# Antibody side chains at the surface of a Granulicella Hpt domain

The target was an Hpt domain-containing protein from Granulicella.

Target sequence: MAGGVTSPNEKTKALLASLWERNKPILLERLAVLNQAATADPLPPELKAEAASVAHKLAGTLGMFGHMAATRLAQELEATLEAETPDRTRLSKLATELRRNLPQL

Starting antibody Fv, with each chain numbered sequentially: VH: QITLKESGPTLVKPTQTLTLTCTVSGFSLRKADIHWIRQPPGKALEWLGVIRLRGRTNYNAAFMSRLTITKDNSKNQVVLTMNNMDPVDTATYYCARNTAMIVALPYWGQGTLVTVSS VL: DIQMTQSPSSLSASVGDRVTITCKASQDIDFQVAWYQQKPGKAPKLLIYDADILHTGVPDRFSGSGYGTDFTFTISSLQPEDIATYFCQQDIKSPRTFGQGTKLEIK

All structures and binding outcomes here were computed predictions, untested by experiment.

## CDR-H3 and the light-chain loops

The first candidate, heavy-chain A100E, was predicted to destabilize the complex relative to the starting design. It replaced a methyl group in CDR-H3 with a longer, negatively charged side chain. Neither antibody could be placed reliably on the target, so no contacts explained the result. The starting sequence remained the working design, the one on which the next mutation was made and against which it was judged.

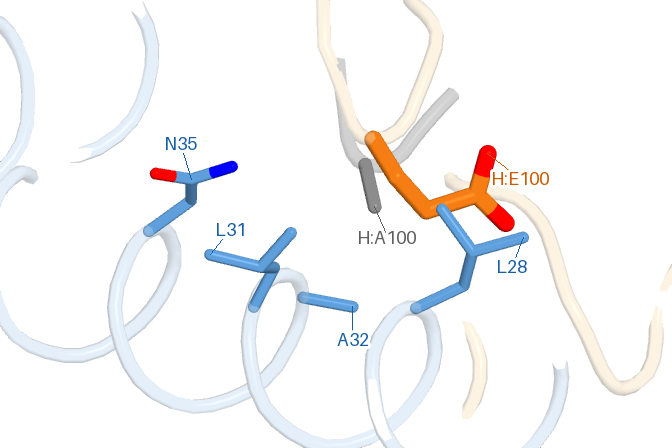
Heavy-chain A100E, with the old side chain in gray, the new one in orange, and target Leu28, Leu31, Ala32 and Asn35 in blue. Here and below, any dashes link polar atoms that lie close in one sampled model; a bond that most other predictions lack is treated as absent in the text.

With light-chain I92H, computed binding went down. A branched hydrocarbon in CDR-L3 gave way to a polar imidazole ring. Losing hydrophobic surface may have mattered, but the binding geometry was uncertain both before and after, and the mutation was dropped.

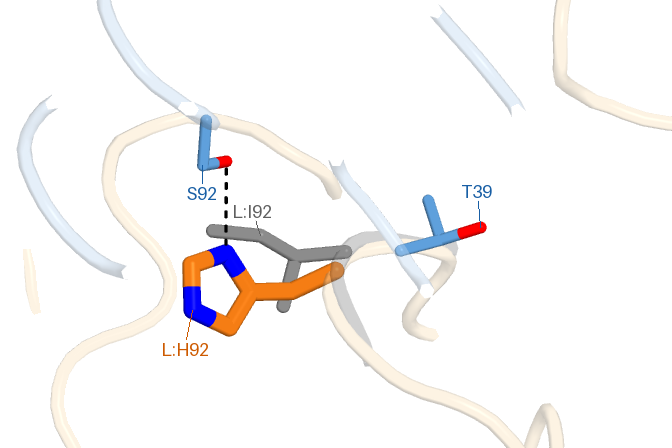
Light-chain I92H beside target Thr39 and Ser92.

Light-chain D50A also lowered computed binding. The mutation removed a carboxylate from CDR-L2, and with it the side chain's ability to form salt bridges or hydrogen bonds. No dependable model of the complex showed whether a partner had been lost. The working design kept its aspartate.

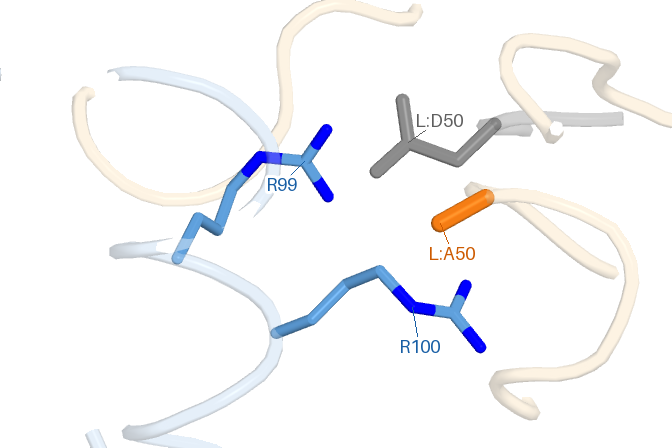
Light-chain D50A with target Arg99 and Arg100.

Heavy-chain M101Y was predicted to destabilize the complex and was set aside. Methionine can bend to fit among its neighbors, whereas tyrosine brought a broad, rigid ring to this CDR-H3 position. A poorer fit was plausible, although the antibody's placement was still too uncertain to show one.

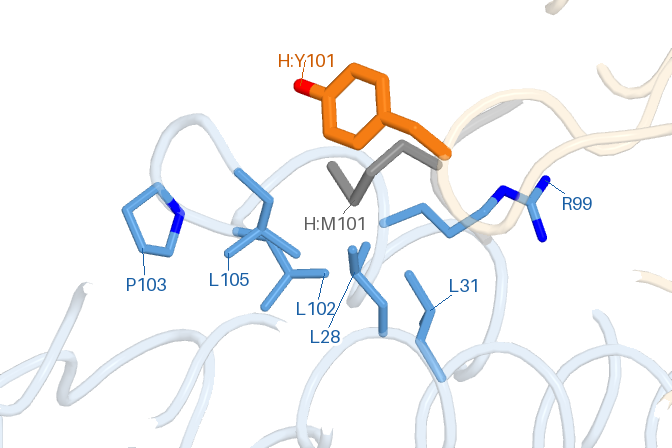
Heavy-chain M101Y among target Leu28, Leu31, Arg99, Leu102 and Leu105.

With light-chain D30N, computed binding went up. The mutation exchanged a carboxylate in CDR-L1 for a neutral amide of nearly the same shape. The antibody now took a well-defined position, in which light-chain Asn30 just grazed target Thr89, Ser92 and Lys93. Such faint contact did not fully explain the gain, though a neutral group may have been easier to shield from water than a charged one. This candidate became the working design.

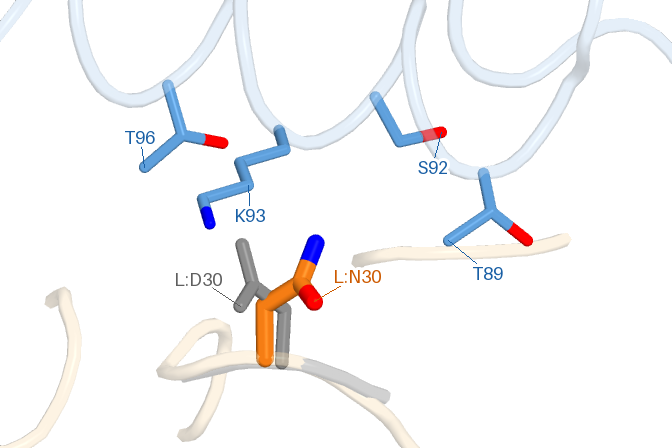
Light-chain D30N near target Thr89, Ser92, Lys93 and Thr96.

Heavy-chain V103D was predicted to destabilize the complex severely. In the working design, this CDR-H3 valine rested against target Asn35 and Arg99, and with aspartate the antibody no longer had a reliable placement. An acid near an arginine can look attractive, but polar residues also have carbon segments that offer nonpolar contact. The valine probably used that surface, where burying a charge would be costly, and it was retained.

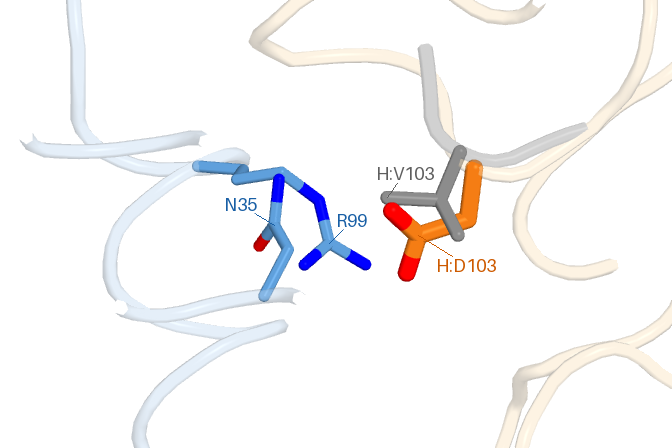
Heavy-chain V103D, laid onto the earlier design's pose, with target Asn35 and Arg99.

Light-chain I92F raised computed binding and was carried forward. Isoleucine had lain against target Ser92. Phenylalanine kept that contact, extended it to target Thr89 and formed a backbone hydrogen bond with target Arg88. Elsewhere, light-chain Gln32 gained a hydrogen bond to target Ser92, while heavy-chain Leu53 lost touch with target Ala32. Given the earlier histidine result, this helical surface seemed to favor a hydrophobic ring over a polar one, although the two were tried in different backgrounds.

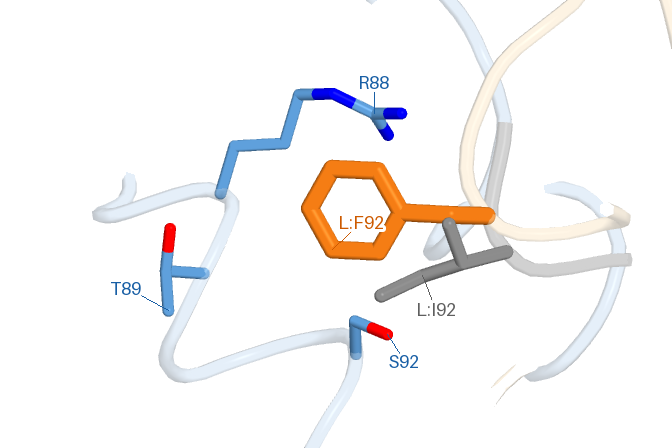
Light-chain I92F beside target Arg88, Thr89 and Ser92.

Computed binding fell sharply with heavy-chain M101V. Methionine had nestled against target Arg99, Leu102 and Leu105, near the end of the target chain, whereas the valine candidate yielded no trustworthy arrangement. Valine is hydrophobic too, but it is short and branches close to the backbone. Since tyrosine had also fared poorly, the site appeared to need both reach and flexibility. Methionine stayed.

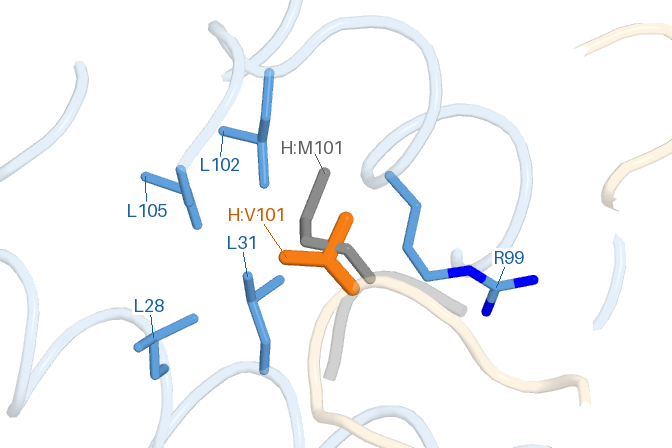
Heavy-chain M101V with target Leu28, Leu31, Arg99, Leu102 and Leu105.

The next candidate, heavy-chain A100M, was predicted to destabilize the complex greatly. Alanine had sat against target Leu28 and Leu31 while its backbone hydrogen-bonded to target Asn35. With methionine, the model no longer settled on a binding geometry. The backbone bond implied a close approach of loop to helix, probably leaving little room for a long side chain, and the mutation was discarded.

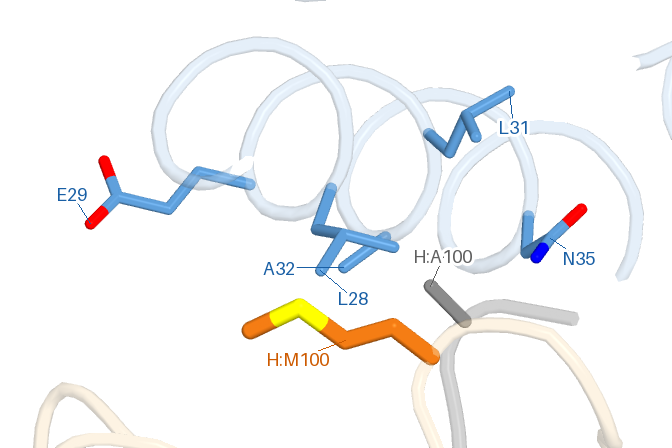
Heavy-chain A100M among target Leu28, Glu29, Leu31, Ala32 and Asn35.

## Light-chain contacts near target Thr39 and Thr96

Light-chain S94T was predicted to stabilize the complex and entered the working design. The main chain of this CDR-L3 residue was already hydrogen-bonded to that of target Thr39. Threonine preserved the link and added a hydrogen bond to the backbone of target Asp41, perhaps because its extra methyl group helped orient the hydroxyl.

The changes extended across the interface. Heavy-chain Asp33 came against target Gln36 and hydrogen-bonded to it, and heavy-chain Arg52 formed a salt bridge with target Glu46. Meanwhile, heavy-chain Arg54 lost its salt bridge with target Glu29, and light-chain Gln32 lost its bond to target Ser92. The gain may therefore have been only partly local.

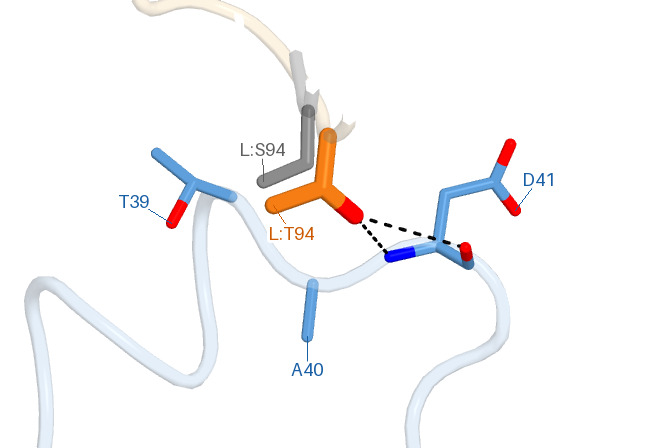
Light-chain S94T alongside target Thr39, Ala40 and Asp41.

Light-chain F31Y left computed binding about the same. Both rings lay against target Thr96 from CDR-L1, and tyrosine also reached target Arg100 and hydrogen-bonded to target Glu97. Farther away, heavy-chain Arg56 engaged target Leu47 and Glu50, but heavy-chain Arg52 released target Glu46 and Leu47, and heavy-chain Asp33 lost its packing against target Gln36. These gains and losses may have offset each other. Phenylalanine was kept.

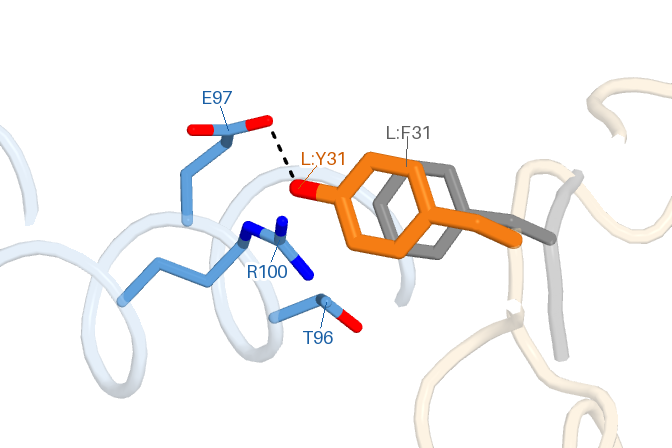
Light-chain F31Y with target Thr96, Glu97 and Arg100.

## The CDR3 loops along target Leu28 to Thr39

With heavy-chain A100V, computed binding went down. Valine preserved alanine's contacts with target Leu28, Leu31 and Asn35, and both it and heavy-chain Leu53 now met target Ala32. However, heavy-chain Asp33 lost its hold on target Gln36, and the salt bridge from heavy-chain Arg52 to target Glu46 disappeared. Even modest bulk may have shifted the neighboring loops. Glutamate, methionine and valine were all larger than alanine and all did worse, so alanine remained.

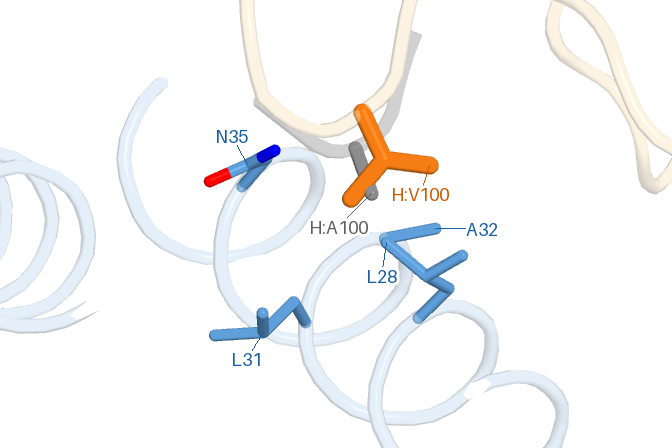
Heavy-chain A100V beside target Leu28, Leu31, Ala32 and Asn35.

Light-chain R96W was predicted to stabilize the complex. Arginine at this CDR-L3 position had made no lasting contact with the target, and tryptophan only brushed target Thr39, so direct contacts explained little. This part of CDR-L3 commonly lies where the two variable domains meet, and replacing a flexible charge with an aromatic ring might have steadied the binding loops. The mutation was carried forward.

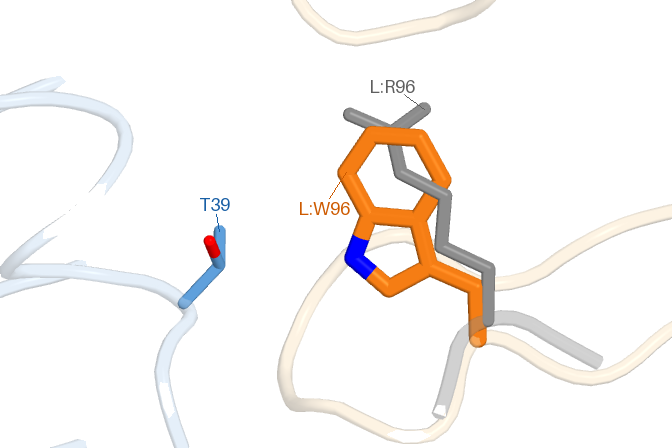
Light-chain R96W and target Thr39.

## CDR-L1 and CDR-H2 on either side of the interface

Light-chain Q32W sent computed binding far down. The CDR-L1 glutamine had hydrogen-bonded to target Thr96, and the tryptophan candidate could not be positioned with confidence. A bulky indole probably could neither fit the same space nor reproduce the amide's bonding geometry. The working design kept glutamine.

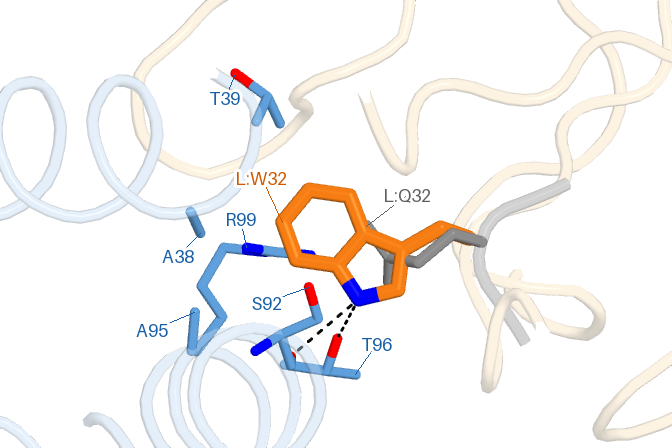
Light-chain Q32W among target Ala38, Thr39, Ser92, Ala95, Thr96 and Arg99.

Heavy-chain R52W sent computed binding up and joined the working design. The CDR-H2 arginine had touched target Gln36 and Leu47 and paired with target Glu46, whereas tryptophan lay across target Gln36 and Thr39. Around it, heavy-chain Leu53 met target Ala32, heavy-chain Arg54 met target Val33, and heavy-chain Asn58 hydrogen-bonded to the backbone of target Asp41.

In exchange, heavy-chain Asp33 lost its contacts with target Gln36, and light-chain Lys93 lost a salt bridge with target Asp41. Closer seating of CDR-H2 apparently outweighed the lost charge pairs, which often contribute little when exposed to water.

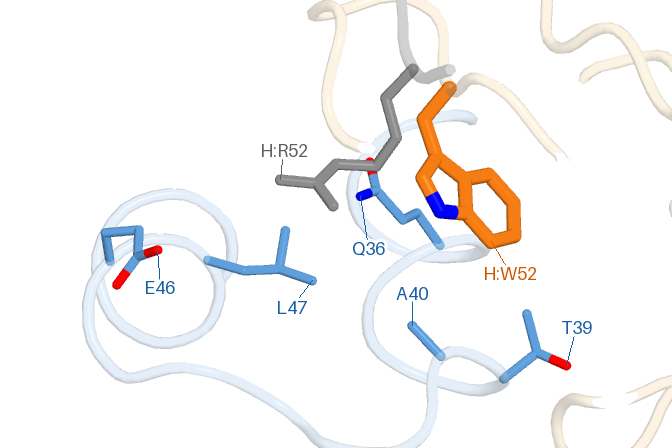
Heavy-chain R52W with target Gln36, Thr39, Ala40, Glu46 and Leu47.

Computed binding was essentially unchanged by light-chain N30T. By this stage, the asparagine was hydrogen-bonded to target Ser92 and to the backbone of target Thr89. Threonine kept the serine bond but traded the other for packing against target Thr89 and Lys93. Either small, neutral, polar residue seemed to suit the position, and asparagine was retained.

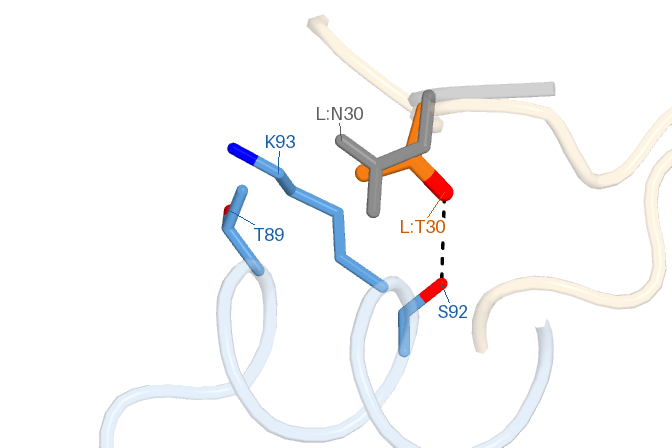
Light-chain N30T near target Thr89, Ser92 and Lys93.

Heavy-chain R56N made no appreciable difference to predicted stability and was not adopted. The CDR-H2 arginine had leaned on target Leu47 and formed a salt bridge with target Glu50, while the shorter asparagine merely skimmed target Gln36. Heavy-chain Arg54 also lost contact with target Val33, but light-chain Lys93 regained its salt bridge with target Asp41. Either that pairing compensated, or the lost contacts had been worth little.

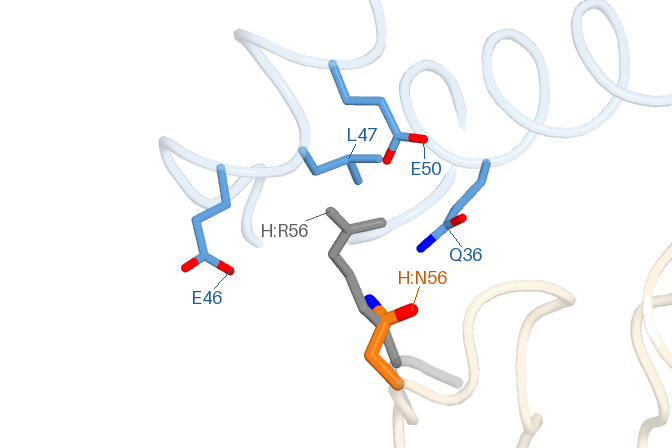
Heavy-chain R56N with target Gln36, Glu46, Leu47 and Glu50.

## CDR-L3 at target Thr39

With light-chain W96F, computed binding held about level. Tryptophan had come to hydrogen-bond with target Thr39 in the working design, and phenylalanine simply rested against that residue. Heavy-chain Trp52 exchanged target Thr39 for Ala40, and light-chain Lys93 paired with target Asp41. Heavy-chain Ala100 lost contact with target Ala32, and light-chain Asp91 lost its backbone bond to target Thr39. An uncharged aromatic ring thus seemed more important here than the indole's hydrogen bond. Tryptophan stayed.

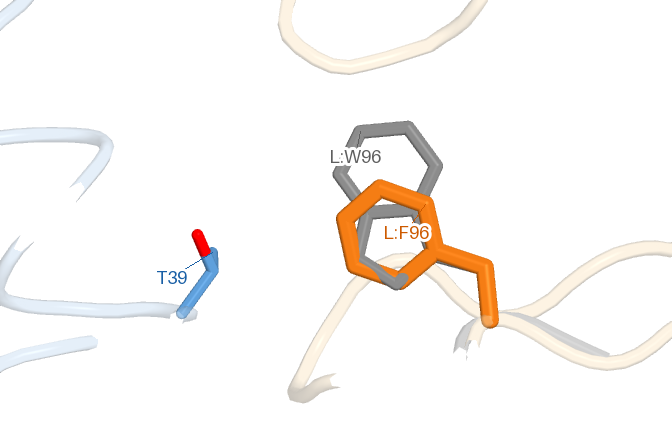
Light-chain W96F beside target Thr39.

## The interface as a whole

The best design overall combined heavy-chain R52W with light-chain D30N+I92F+S94T+R96W. Its computed binding was far above that of the starting design, and its interface was modelled with confidence.

Final sequences: VH: QITLKESGPTLVKPTQTLTLTCTVSGFSLRKADIHWIRQPPGKALEWLGVIWLRGRTNYNAAFMSRLTITKDNSKNQVVLTMNNMDPVDTATYYCARNTAMIVALPYWGQGTLVTVSS VL: DIQMTQSPSSLSASVGDRVTITCKASQDINFQVAWYQQKPGKAPKLLIYDADILHTGVPDRFSGSGYGTDFTFTISSLQPEDIATYFCQQDFKTPWTFGQGTKLEIK

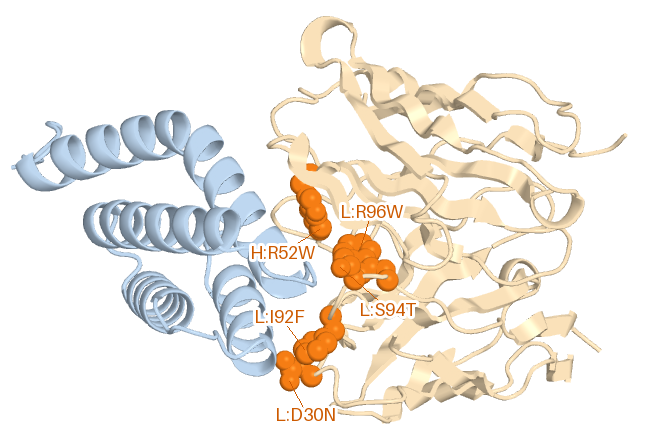
The whole final complex, with the target in pale blue, the antibody in pale orange and the side chains that differ from the start as orange spheres.

The predictions favored a closely fitted, nonpolar CDR-H3. That meant small heavy-chain Ala100 against target Leu28, Leu31 and Ala32, flexible heavy-chain Met101 reaching target Leu102 and Leu105, and hydrophobic heavy-chain Val103 against target Asn35 and Arg99. Aromatic rings were preferred at heavy-chain position 52 and light-chain position 96, around target Thr39, and at light-chain position 92, against target Arg88, Thr89 and Ser92.

Among polar residues, the predictions favored a small neutral side chain at light-chain position 30, light-chain Gln32 facing target Thr96, and light-chain Thr94 bonded to the target backbone at Thr39 and Asp41. They also favored keeping light-chain Asp50, which paired with target Arg99 in the final model. Light-chain position 31 and heavy-chain position 56 tolerated the alternatives tried.

The changes to avoid, by these predictions, were enlarging heavy-chain Ala100, shortening or stiffening heavy-chain Met101, putting an acid in place of heavy-chain Val103, and crowding light-chain position 32 with a large ring.